# Fitting a nanobody to a red algal protein

The nanobody covers a helix and nearby loops of its target, a ribosomal protein/NADH dehydrogenase domain-containing protein from Rhodophyta, and reaches the target's N-terminus. This surface mixes exposed nonpolar side chains with charged ones.

Target sequence: MSWRATLSKHIHELRVVYCTKSIASAGTREFIRNEYPILKKFNPGLPIYVRPCEGAEPFVAVRLDRGKVERKTTGGMMASEVALSVKLLASSPSNLGIGTPPVLLGGENHNFAHIV

Starting nanobody: QVQLVESGGGLVQPGGSLRLSCAASGSSFSTLARGWYRQAPGKQRELVAHILSSGYTDYADSVKGRFTISRDNAKNTVYLQMNSLKPEDTAVYYCNEITLEAVLSDSDNDDEYYSWGQGTQVTVSS

Numbering is sequential along each chain and follows no antibody scheme. At the start, the binder's CDR1 loop rests on the target helix around L84, CDR2 meets target K72, M77 and E81, and CDR3 spans the helix and the N-terminus.

Every structure and outcome here is computed, with nothing measured in an assay. Each candidate is built from the current lead, the best design so far, and compared with it.

## Candidate 1

What follows from swapping Y to R at position 56 in CDR2 and L to T at position 104 in CDR3?

Prediction: The pair is strongly favored by the calculation and becomes the current lead. Like the tyrosine, binder R56 lies against target M77 and hydrogen-bonds to the T73 backbone, but it also bonds to the target's T73 side chain and G75 backbone. Position 104 only grazes target R4 with either residue. The binder shifts, relieving a like-charge approach between its D61 and target E70. The contacts point toward position 56, though neither swap is tested alone.

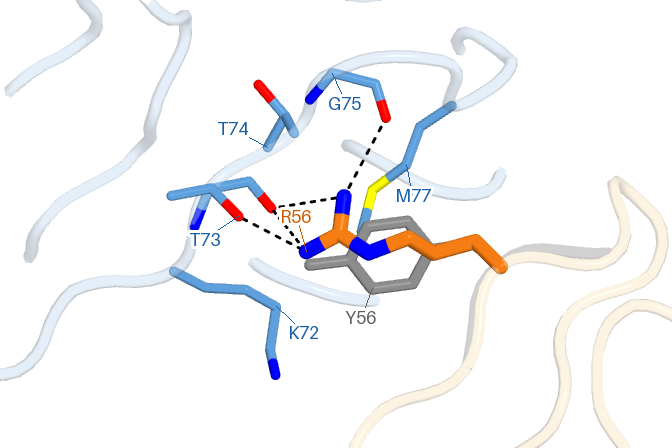
Y to R at position 56 near target T73, G75 and M77, with the old binder laid onto the new pose, the old side chain gray, the new one orange and target residues blue. Each close-up shows one of several predicted models, with close polar atoms joined by dashes; the description keeps to bonds found in a majority of the models.

## Candidate 2

How does S to N at position 54 in CDR2 fare?

Prediction: This swap is strongly disfavored by the calculation. Binder S54 hydrogen-bonds to target E81 through both backbone and hydroxyl, whereas the variant has no reliable pose. Asparagine can also donate hydrogen bonds, but its longer reach may spoil the geometry.

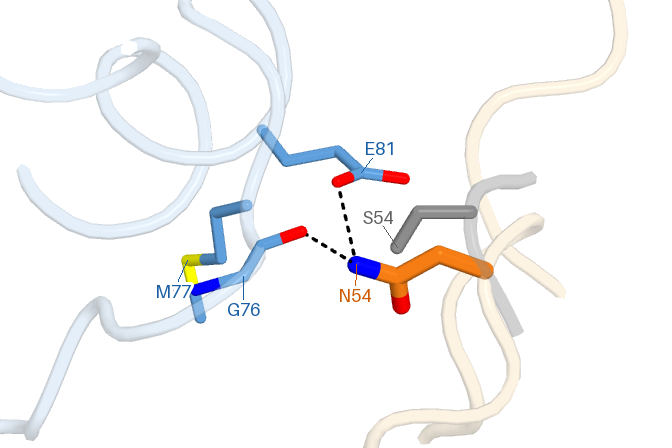
S to N at position 54, with target G76, M77 and E81.

## Candidate 3

What about R to Y at position 56 and D to Y at position 58 in CDR2, plus S to H at position 107 in CDR3?

Prediction: The calculation strongly disfavors the combination. In a shifted pose, binder Y56 keeps target G75 and M77 but loses the bonds to T73. Binder Y58 gives up aspartate's salt bridge with target K72 and rests on target L89, while position 107 still only brushes target S2. Binder D61 again approaches target E70, so poorer charge pairing may contribute.

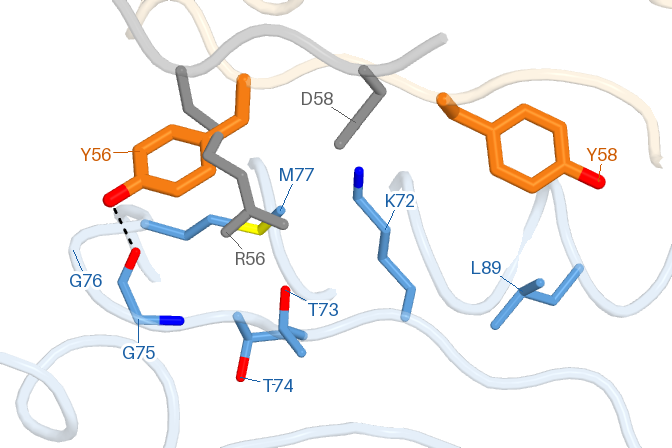
R to Y at position 56 and D to Y at position 58, with target K72, G75, M77 and L89.

## Candidate 4

What happens with S to D at position 54 in CDR2 and V to K at position 103 in CDR3?

Prediction: Together they are heavily disfavored, and the binder cannot be placed with confidence. Aspartate would put a negative charge where serine bonds to acidic target E81. Lysine would bring a charge to where valine nestles against nonpolar target A83 and L84. Either could be responsible.

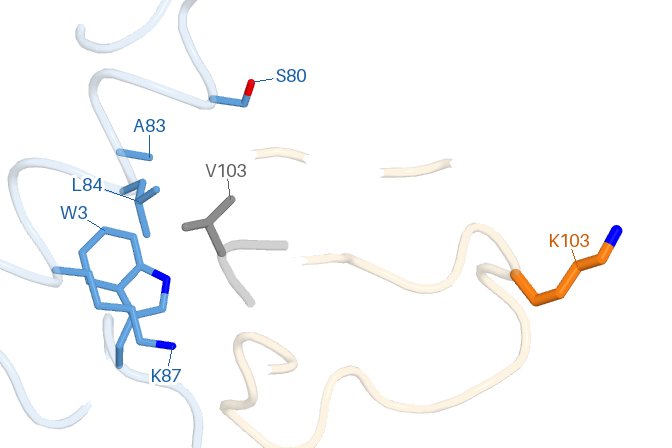
V to K at position 103, laid onto the earlier pose, with target W3, A83 and L84.

## Candidate 5

How does CDR2 respond to L to S at position 52, S to H at position 54 and R to Y at position 56?

Prediction: This candidate is disfavored by a wide margin. No dependable pose shows its contacts. In the current lead, binder L52 lies against target M77 and E81, and serine would probably cover less of them. The other swaps disturb hydrogen-bond donors to target E81 and T73, so the cause remains unresolved.

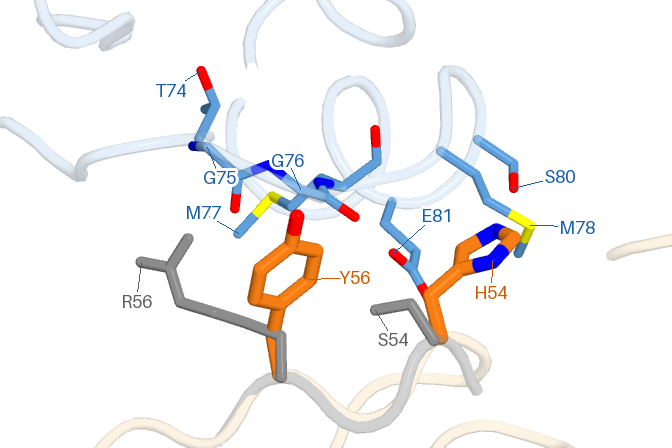
R to Y at position 56 and S to H at position 54, laid onto the earlier pose, with target G75, M77 and E81.

## Candidate 6

What does D to S at position 106 in CDR3 do?

Prediction: The calculation is essentially indifferent, and the current lead stays. The residue's backbone hydrogen bond moves from target S2 to M1 as the pose shifts, and binder D108 stops resting on target M1. A bond between backbones plausibly depends little on this side chain.

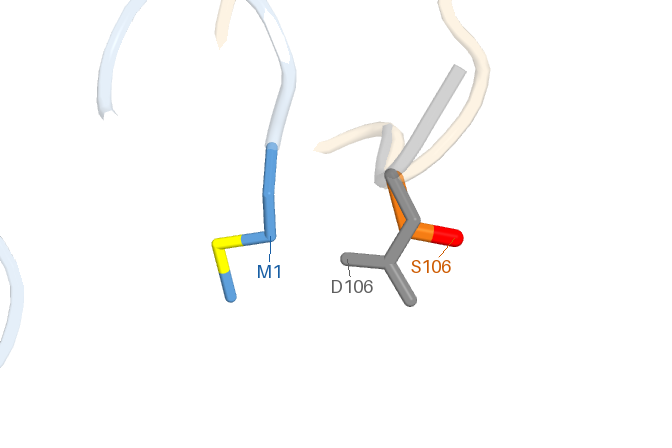
D to S at position 106 beside target M1, with the old binder laid onto the new pose.

## Candidate 7

What is the effect of S to A at position 54 in CDR2?

Prediction: Alanine is disfavored by the calculation. It keeps the backbone hydrogen bond to target E81 and touches target M78, but has no hydroxyl to offer the glutamate. The added nonpolar contact apparently does not repay that loss.

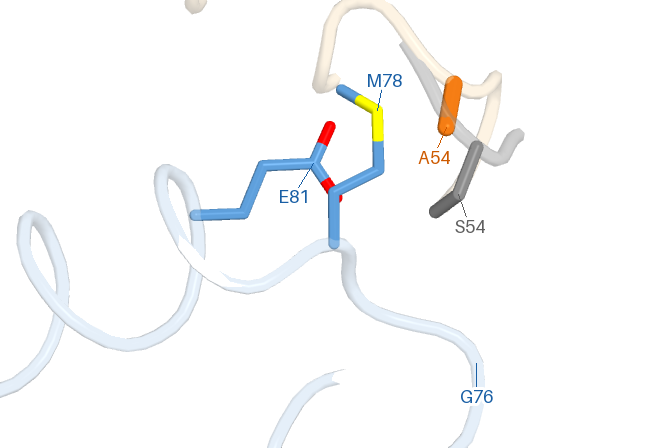
S to A at position 54, with target G76, M78 and E81.

## Candidate 8

What if S to H at position 54 in CDR2 joins V to W at position 103 and D to M at position 108 in CDR3?

Prediction: The set is strongly disfavored and yields no trustworthy pose. Histidine removes the hydroxyl that bonds to target E81, and tryptophan may crowd valine's place beside target A83 and L84. Binder D108 touches target M1 in the current lead, but its replacement's role is unknown.

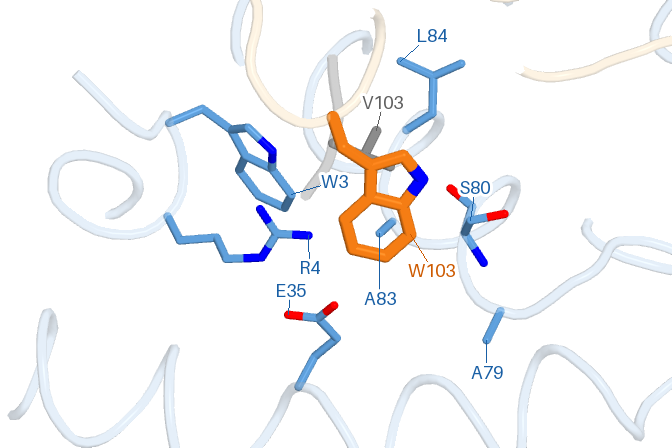
V to W at position 103, with target W3, R4, A83 and L84.

## Candidate 9

How do S to R at position 54 in CDR2 and D to N at position 106 in CDR3 fare?

Prediction: The calculation disfavors this pair. Binder R54 leans on target M78 without bonding to E81, and binder N106 loses the backbone bond to target S2. As the pose moves, binder S53 loses its backbone bond to target E81, and binder R56 its bond to target G75. Arginine can evidently be accommodated, but the thinner hydrogen-bond network probably counts against this candidate.

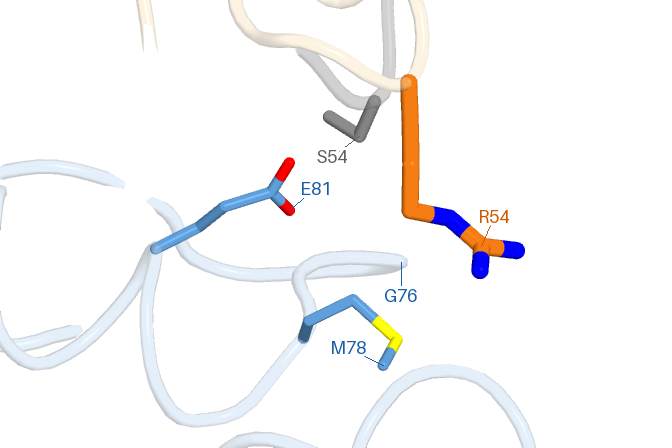
S to R at position 54, with target G76, M78 and E81.

## Candidate 10

What comes of L to D at position 52 and R to K at position 56 in CDR2, with V to Y at position 103 in CDR3?

Prediction: These swaps are sharply disfavored, leaving the pose uncertain. Aspartate would replace a nonpolar contact with a like charge near target E81, and tyrosine may be too bulky beside target A83 and L84. Lysine keeps arginine's charge but may not reproduce its hydrogen bonds.

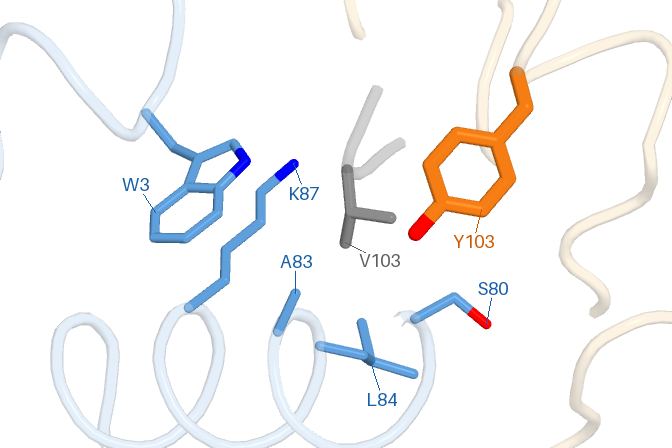
V to Y at position 103, laid onto the earlier pose, with target W3, A83 and L84.

## Candidate 11

What about L to T at position 52 in CDR2 and L to I at position 100 in CDR3?

Prediction: The calculation strongly disfavors them and settles on no reliable pose. Threonine, shorter and more polar than leucine, may cover target M77 and E81 poorly. Binder L100 only skims target S80, though isoleucine there could alter the loop's shape.

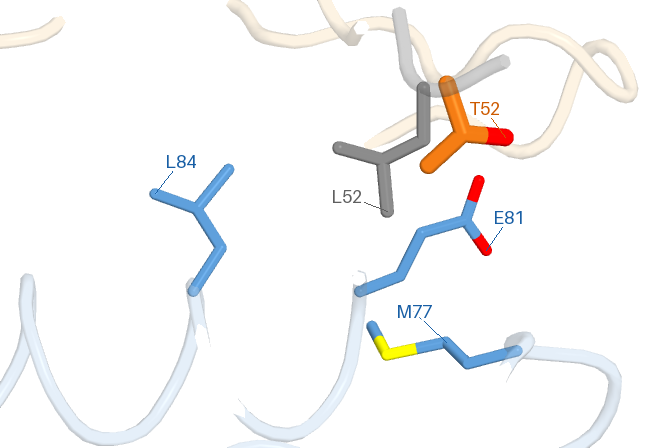
L to T at position 52, laid onto the earlier pose, with target M77, E81 and L84.

## Candidate 12

What follows from D to Y at position 111 in CDR3?

Prediction: Tyrosine is heavily disfavored by the calculation. Binder D111 has no steady partner, whereas Y111 meets target M1 in a shifted pose. Binder E112 now engages target W3 and R4, and binder Y114 touches target K87. However, backbone hydrogen bonds disappear from binder A102 to target K87 and from binder V103 to target W3 and R4. Those bonds seem to matter more than the new contacts.

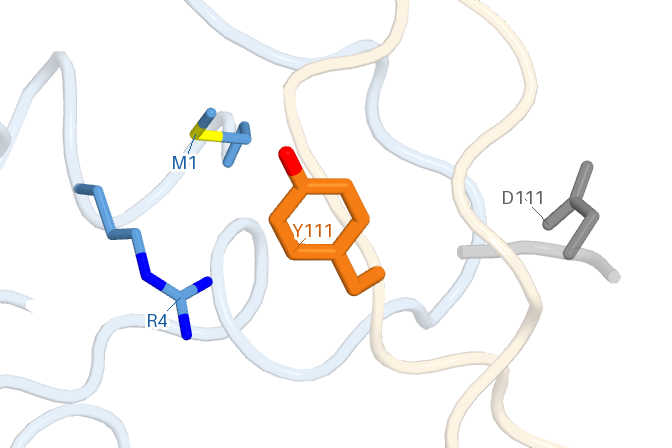
D to Y at position 111 near target M1 and R4, with the old binder laid onto the new pose.

## Candidate 13

How does I to W at position 98 in CDR3 compare?

Prediction: It is disfavored by a large margin. Isoleucine contacts target L84, and tryptophan extends that contact to L88. Yet the binder moves, and its D106 loses the backbone bond to target S2. The large ring may displace CDR3, although the contacts do not fully explain so steep a drop.

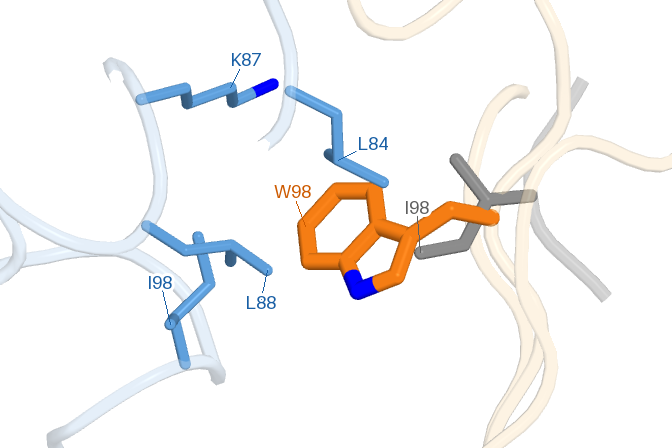
I to W at binder position 98, with target L84, K87, L88 and the target's own I98.

## Candidate 14

What does L to F at position 32 in CDR1 do?

Prediction: The calculation strongly disfavors phenylalanine here. Binder L32 fits against target S80, E81 and L84 on the helix, while the variant cannot be confidently placed. A rigid ring may be too large for that space.

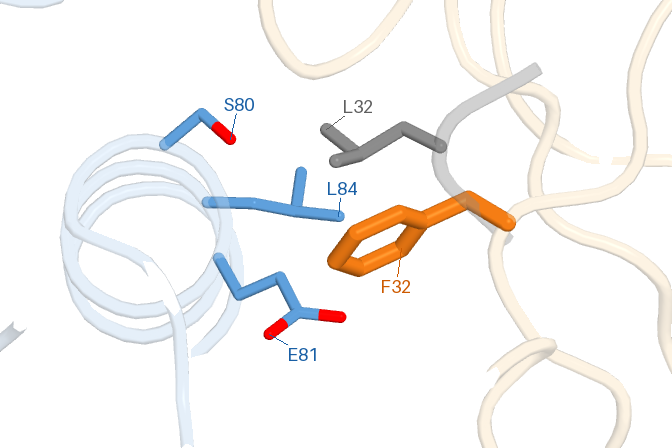
L to F at position 32, with target S80, E81 and L84.

## Candidate 15

What is the effect of R to V at position 56 in CDR2?

Prediction: Valine is favored by the calculation, and this candidate becomes the current lead, retaining binder T104. Arginine's hydrogen bonds to target T73 and G75 go, and valine settles against target G76 and M77 in a shifted pose. Those bonds thus appear dispensable. A compact nonpolar group may simply fit this glycine-rich loop more closely.

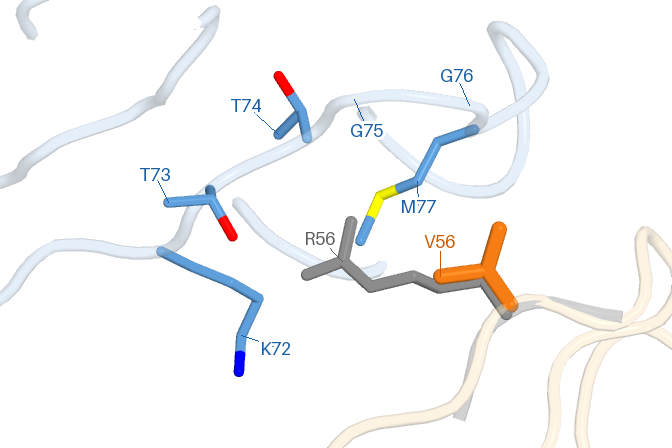
R to V at position 56, with target T73, G75, G76 and M77.

## Candidate 16

What happens with L to I at position 32 in CDR1, L to F at position 52 in CDR2 and D to E at position 110 in CDR3?

Prediction: The calculation favors the trio, and all three carry into the current lead. Each keeps its partners: binder I32 against target S80, E81 and L84, binder F52 against target M77 and E81, and binder E110 in a salt bridge with target K87. The pose adjusts, bringing binder Y37 and Y114 onto target L96, while binder S53 loses its side-chain bond to target E81. Similar chemistry in new shapes may improve the fit, but no single swap can be credited.

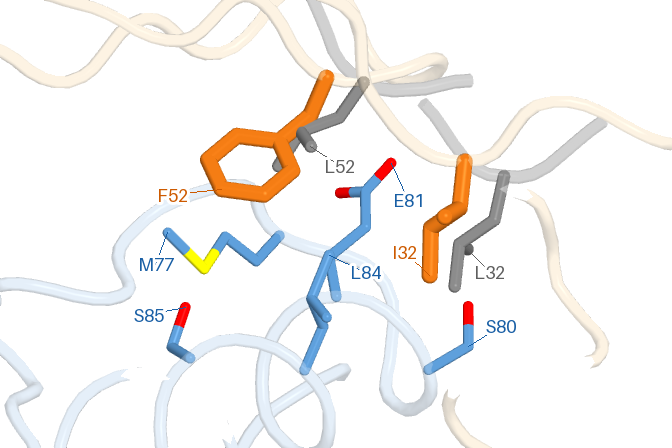
L to I at position 32 and L to F at position 52, with target M77, S80, E81 and L84.

## Candidate 17

What if D to S at position 58 in CDR2 accompanies V to A at position 103 and Y to R at position 114 in CDR3?

Prediction: This combination is strongly disfavored by the calculation. Binder S58 cannot keep the salt bridge with target K72. Binder A103 retains target R4 and L84 and touches S80, but loses W3 and A83. Binder R114 leaves target L96 and merely grazes L88.

In the shifted pose, binder Y37 also leaves target L96, and binder E110 loses its bridge to target K87. New contacts from binder S53, S105 and D106 apparently cannot offset the lost charge pairs and nonpolar contact.

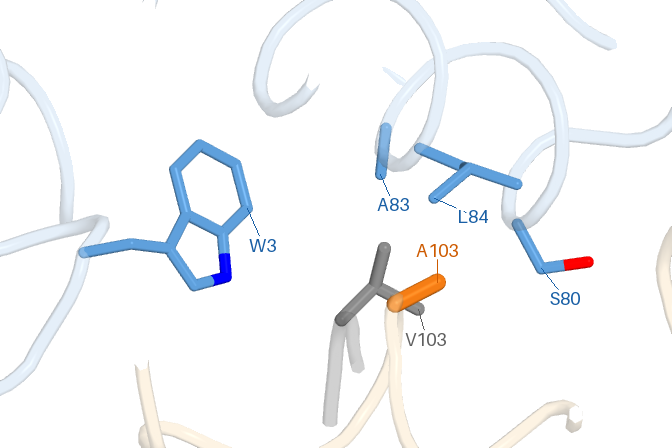
V to A at position 103, with target W3, S80, A83 and L84.

## What the target wants from a binder

Candidate 16 is the best design overall, strongly favored by the calculation over the start and with a confidently predicted interface. It differs from the starting nanobody by I32, F52, V56, T104 and E110.

Final sequence: QVQLVESGGGLVQPGGSLRLSCAASGSSFSTIARGWYRQAPGKQRELVAHIFSSGVTDYADSVKGRFTISRDNAKNTVYLQMNSLKPEDTAVYYCNEITLEAVTSDSDNEDEYYSWGQGTQVTVSS

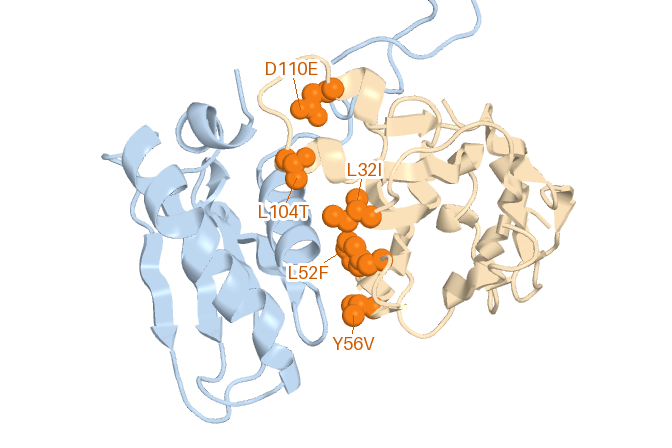
The whole final complex, with the target pale blue, the binder pale orange and side chains that differ from the start as orange spheres.

Around target L84, the predictions favor moderately sized aliphatic side chains: isoleucine or leucine at binder position 32, isoleucine at 98 and valine at 103, though 103 is only ever changed alongside other positions. Beside target M77, they favor phenylalanine or leucine at binder position 52 and a compact valine at 56. Binder Y37, Y114 and W116 add aromatic cover over target L96.

Among polar contacts, the predictions favor serine at binder position 54, bonded to target E81 through backbone and hydroxyl. The leading designs also keep acidic residues at binder positions 58 and 110, opposite target K72 and K87, and the backbone bonds of binder A102 and V103.

The predictions argue against aromatic rings at binder positions 32 and 98, replacing serine at 54, and tyrosine at 111, which rearranges the CDR3 contacts. On the weaker evidence of combined swaps, they also discourage small polar or acidic residues at 52 and charged or bulky ones at 103.